Biochemist: The target is a PH domain-containing protein from Lactobacillus mulieris: MRNKLSIENNNLIVEPQGLDKLWSLKNKLVIPLKHIAGATLDNTILFDKKGLRSPGTAALGYYAGSFHLNNEINFYNARKGSDIIVIQLKEEHYNRLILEIDNPRQWIDKLNNI

The starting minibinder is: DEEKEEKFIAEVEAMYKEFLNNPDLDIKDTFAKAVELAKEVYSDPEELREIAIQLKIVLDYLDELRKQQ

The two are predicted to dock like this:
């Protein structure tokens, strides 16, 4: 499991697990639920352009950290070939969160019913 | 070995902070120390190589950041 998701006090909590804390330079993200625009499953998104790292790592099909493309900042923590949730945000520093998580369909249902 | 991994993560996080706040620390020495800590926790050569690559990427970024301070 690369990321642990939870909901606390009307916030989505995203916690990179283990070594990903060191590579992403993030221990957790806290996103108000009202700032979530939607969530989808997209197993192919890591084949798309990601932009410039700032800061981020990209090696061997694994992507972690912040990437800038087309005036957007996206947070990645996912490996190619996994089930990947894409969380669209509004009024946040990050425009999208691209995450490998457990039970992605359950979380998609939950986040789309806010 | 969850406990060993957590200790390693905490030690490297502390090294990141120290490296940022002390321009006298040499990046090569800091990198070597972090790799030696990783060897105490991880034994798979392929995994250690990936950890070293990622450590170097992050330390190069922090070196640029501390030069801007």

Structural biologist: All the structures and outcomes here are computed rather than measured, and real binding may differ.

Biochemist: What do the binder mutations F8M, E13P, V58A and Y61W together do to the strength of the complex?

Structural biologist: They are predicted to weaken it, so the starting sequence remains the working design. The variant cannot be placed reliably on the target. Proline may disrupt helix 1, and alanine offers less than V58 did to the target's W23 and L25, but no single mutation can be blamed.

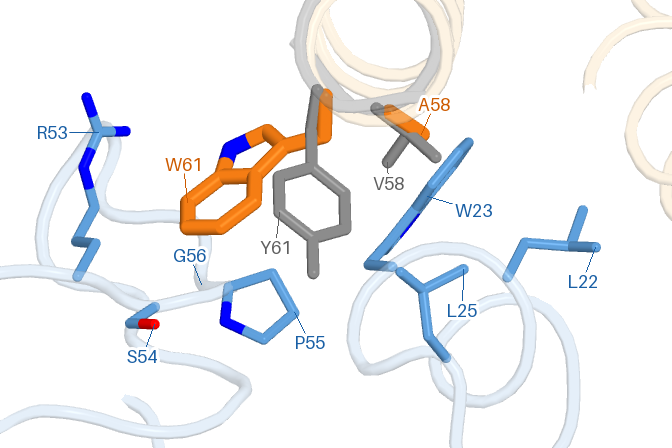
Y61W and V58A overlaid on the earlier pose near target W23, L25 and P55, with old side chains gray, new ones orange and target residues blue. Here and below, any dashes link polar atoms that lie close in one sampled model; some don't hold up in repeat predictions, and the text doesn't count them.

Biochemist: Do E5P, E50I and Y61W make the binder stick better?

Structural biologist: No, predicted binding is worse, and the binding mode is uncertain. Originally, E5 grazes the target's L19, E50 lies against its L60, and Y61 against its L25 and P55. Both designs so far contain Y61W, but its own effect is not isolated.

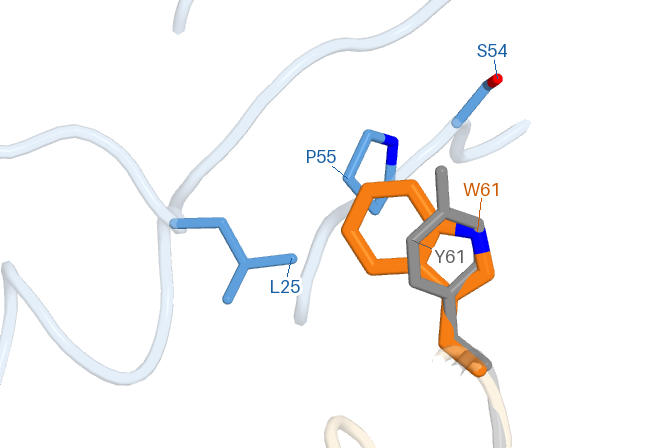
Y61W overlaid on the earlier pose beside target L25, S54 and P55.

Biochemist: What's the likely effect of V12K?

Structural biologist: Likely a loss in binding. V12, in helix 1, rests on the target's L22. The lysine variant has no dependable pose, plausibly because a long, charged side chain suits that hydrophobic contact poorly.

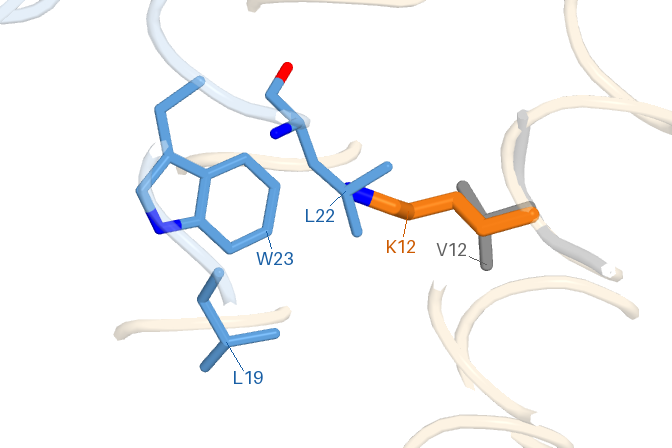
V12K overlaid on the earlier pose near target L19, L22 and W23.

Biochemist: True or false: a design with Y42W, E50F, I51Y and Q54H would outperform the working design.

Structural biologist: False, it is predicted to underperform, with no clear placement. The binder's loop residue Y42 and helix 3 residue I51 both meet the target's L19, while I51 and Q54 meet its W23. Adding so many bulky rings may crowd that surface.

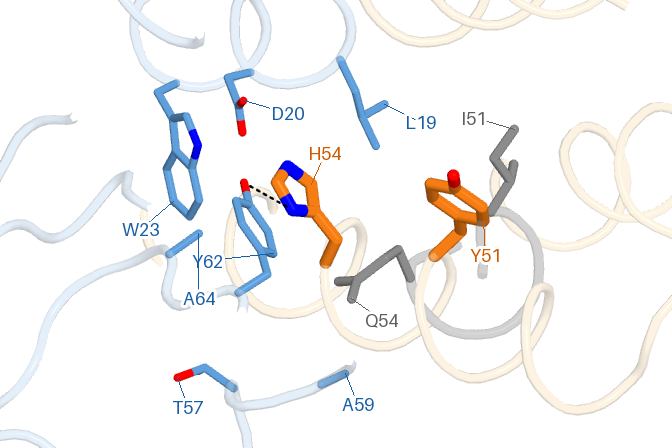
Q54H and I51Y near target L19, W23 and T57.

Biochemist: Is binding enhanced by I9V, E50P, Q54R and V58P?

Structural biologist: No, it is greatly diminished in the prediction, and the pose is unresolved. I9 had fitted against the target's G18, L19 and L22, and valine is shorter. I suspect the prolines more: lacking a backbone NH, they could distort helix 3, which carries much of the interface.

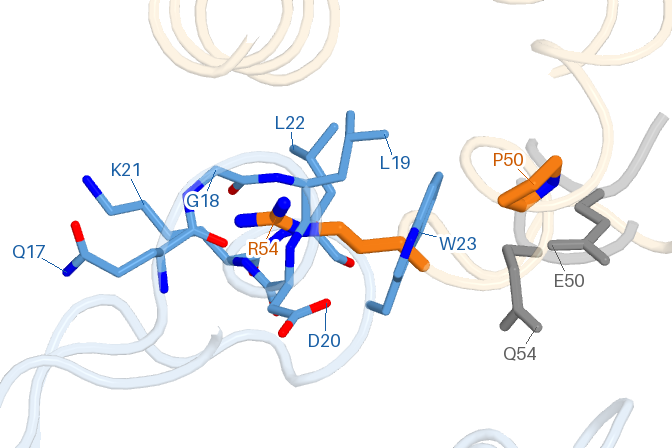
Q54R and E50P overlaid on the earlier pose near target L19, L22 and W23.

Biochemist: What does Q54A alone do to the complex?

Structural biologist: It weakens the modelled complex and leaves its arrangement in doubt. The binder's Q54 contacts the target's W23 and T57 and hydrogen-bonds to the latter. Alanine has no polar group and is probably too small to cover W23 well.

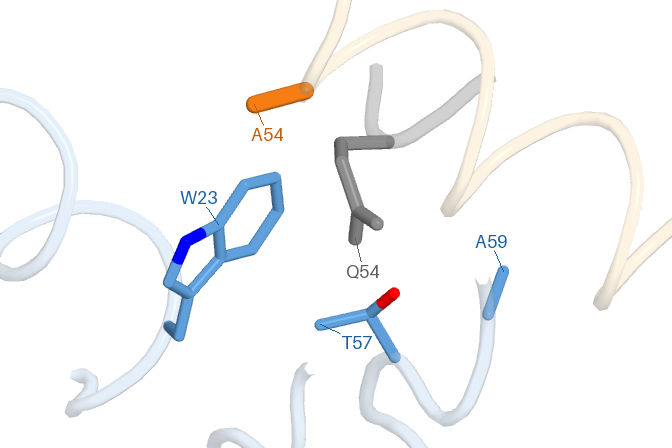
Q54A beside target W23, T57 and A59.

Biochemist: Does E13Q help the binder hold on?

Structural biologist: Yes, it greatly improves predicted binding, and this becomes the working design. E13, in helix 1, only brushed the target's K21, L22 and N27, whereas Q13 hydrogen-bonds to N27. The binder's I9 also gains contact with target K21, and its Y61 with target S54. A neutral amide can both donate and accept hydrogen bonds, which may suit the asparagine better than a carboxylate does.

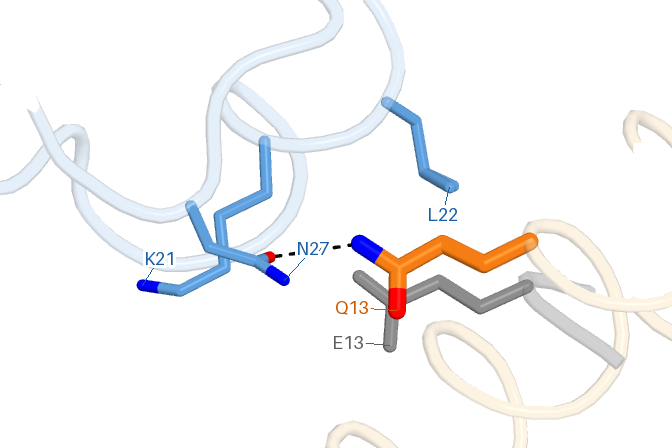
E13Q beside target K21, L22 and N27.

Biochemist: What would you expect from Y16F, E40K, Q54L and L55A?

Structural biologist: A large predicted loss, with no trustworthy pose. Phenylalanine cannot make Y16's hydrogen bond to the backbone of target L22, leucine cannot make Q54's to target T57, and alanine shortens L55 where it meets target W23. Any of these could contribute. E40, in helix 2, had no lasting contact.

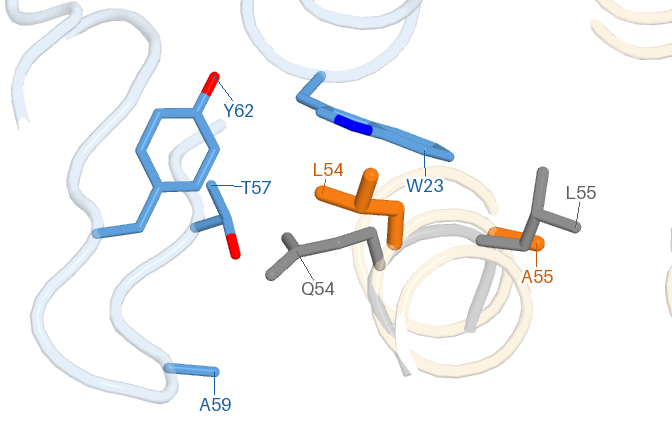
Q54L and L55A overlaid on the earlier pose near target W23 and T57.

Biochemist: True or false: Y16R would beat the working design.

Structural biologist: False, it is predicted to fall far short, and its position on the target is unclear. The binder's Y16 lays its ring against the target's L22 and L25 while hydrogen-bonding to the L22 backbone. Arginine can donate hydrogen bonds, but is presumably a poor substitute for a rigid ring among leucines.

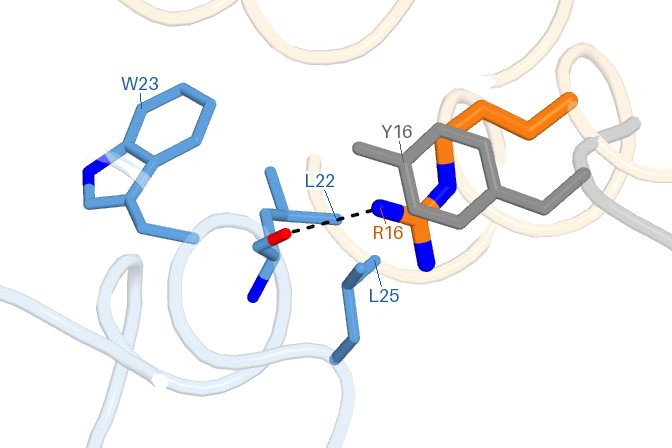
Y16R near target L22, W23 and L25.

Biochemist: Do K7A, E18D, Q54N and I57G together enhance binding?

Structural biologist: Yes, predicted binding is enhanced, and all four carry forward. Binder positions 7 and 18 make no persistent contact before or after. N54 stays against the target's W23 but loses the hydrogen bond to its T57, so that bond is dispensable here. G57 gives up isoleucine's contact with T57 and just skims target G56. These contacts do not explain the gain, and no one mutation can take the credit.

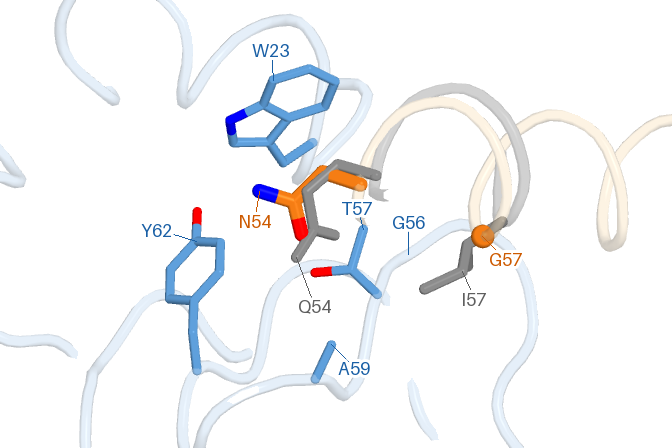
Q54N and I57G near target W23, G56 and T57.

Biochemist: How does I9L affect the strength of the complex?

Structural biologist: Nothing notable changes in the prediction, so I9 stays. Leucine keeps the contacts with the target's G18, L19 and L22, losing only K21. This helix 1 site seems to accept either hydrophobic shape.

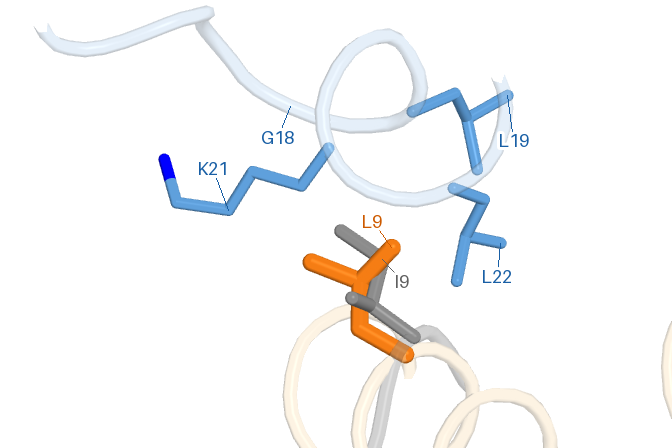
I9L beside target G18, L19, K21 and L22.

Biochemist: Would V12W, Y42A, V58P and Y61Q give a tighter binder?

Structural biologist: No, predicted binding is much worse, and no convincing pose emerges. Tryptophan may be too large where V12 meets the target's L22. The rings facing its L19 and L25 are gone, and proline replaces V58 beside its W23. The damage could come from any of these.

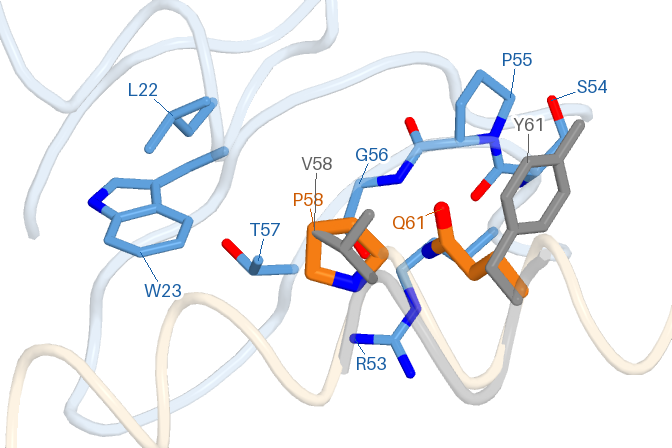
Y61Q and V58P overlaid on the earlier pose near target W23, S54 and P55.

Biochemist: What's the likely effect of N54E?

Structural biologist: Likely a large loss in binding, with the pose left uncertain. The binder's N54 sits against the target's W23. Glutamate is about the size of the original glutamine, so charge is the more probable problem: shielding a carboxylate from water beside that ring would be costly.

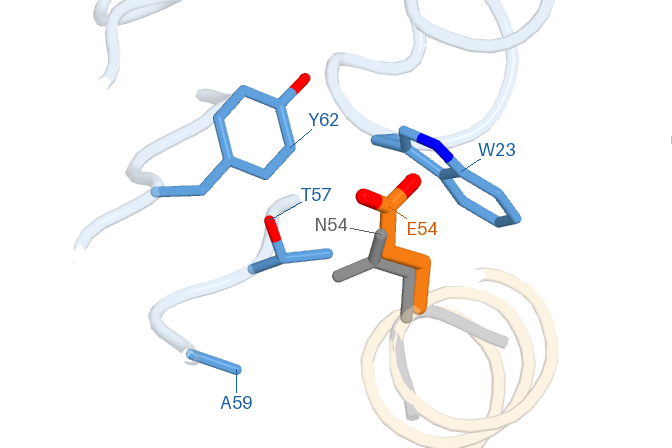
N54E overlaid on the earlier pose near target W23, T57 and A59.

Biochemist: True or false: E5K, F8L, Y16N and Y42M together would outperform the working design.

Structural biologist: False, they are expected to do far worse. On the binder, K5 loses glutamate's faint contacts, and L8 and M42 only graze the target's L19, where the aromatic rings had rested. L8 also loses target L22, and N16 keeps neither tyrosine's hydrogen bond nor its leucine contacts. This suggests the rings matter collectively for covering the target's leucines.

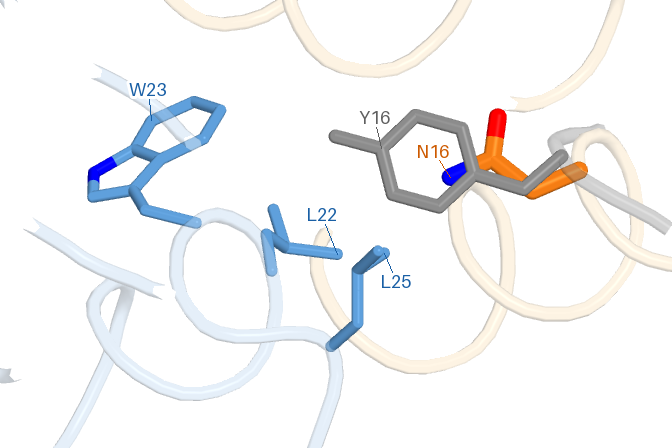
Y16N near target L22, W23 and L25.

Biochemist: Is binding enhanced by A32D, K33Q and G57R?

Structural biologist: Yes, the prediction improves, making this the working design. Binder positions 32 and 33, in helix 2, stay clear of the target. Where glycine hardly reached the target's G56, R57 lies against it and hydrogen-bonds to the backbone of P55. That makes arginine the likeliest contributor, though the three mutations are not separated.

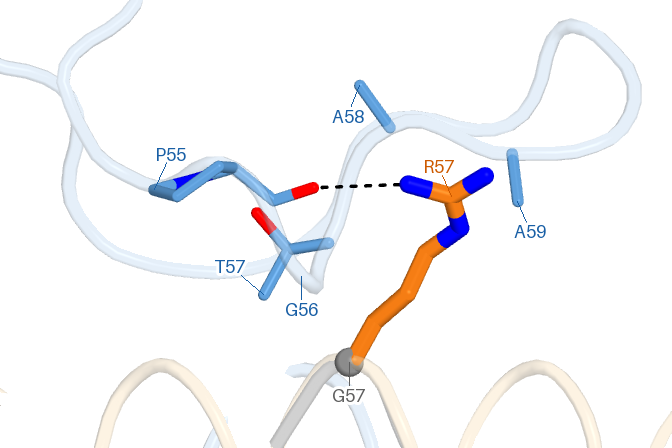
G57R beside target P55, G56 and T57.

Biochemist: What does R57H do to the complex?

Structural biologist: It is predicted to weaken it, so arginine stays. Histidine contacts and hydrogen-bonds to the target's T57, but gives up G56 and the P55 backbone. Where the hydrogen bond lands seems to matter, and histidine may be too short to reach P55.

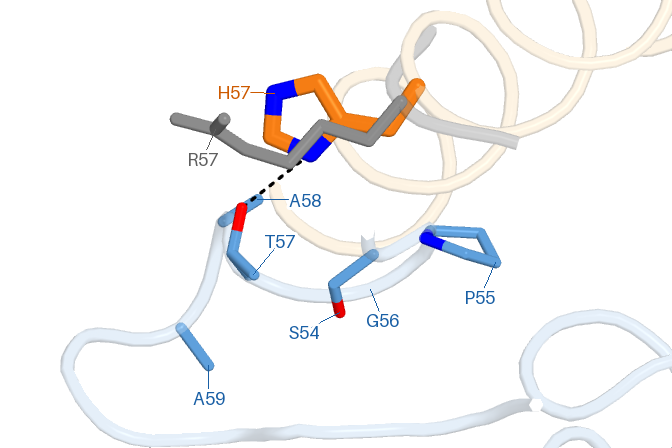
R57H beside target P55, G56 and T57.

Biochemist: Does R57M make the binder stick better?

Structural biologist: No, it makes predicted binding worse. Methionine settles against the target's T57, losing both the G56 contact and the P55 hydrogen bond. It is long and flexible but has no donor for a backbone carbonyl, which suggests arginine's polar tip matters as well as its reach.

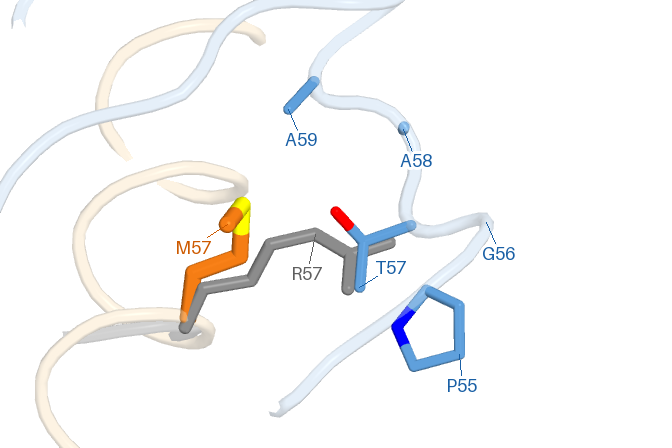
R57M beside target P55, G56 and T57.

Biochemist: Which design comes out best overall?

Structural biologist: The one carrying K7A, E13Q, E18D, A32D, K33Q, Q54N and I57R relative to the start. It is predicted to bind far better than the starting design, with a confidently modelled interface.

Its sequence is: DEEKEEAFIAEVQAMYKDFLNNPDLDIKDTFDQAVELAKEVYSDPEELREIAINLKRVLDYLDELRKQQ

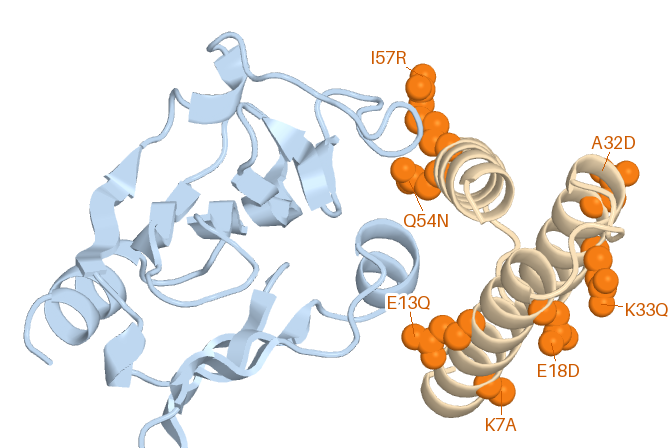
The final complex, with the target pale blue, the binder pale orange and side chains that differ from the start as orange spheres.

Biochemist: So what does this target want from a binder?

Structural biologist: The predictions favor hydrophobic cover for the target's L19, L22, W23 and L25. Binder helix 1 supplies F8, isoleucine or leucine at 9, a compact V12 and Y16, whose hydroxyl also reaches the target's L22 backbone. Y42 in the loop and I51, L55, V58 and Y61 in helix 3 complete that surface, with E50 against target L60. Many of these were changed only in groups, so their individual importance is less certain.

Around that core, the predictions favor a neutral amide at binder position 13 to pair with target N27, another at 54 against target W23, and arginine at 57 to reach the target's P55 backbone. They disfavor lysine at 12, arginine at 16, alanine or glutamate at 54, and histidine or methionine at 57. With less certainty, they also argue against prolines in the contacting helices, crowding the core with larger rings, and stripping away its existing aromatic side chains.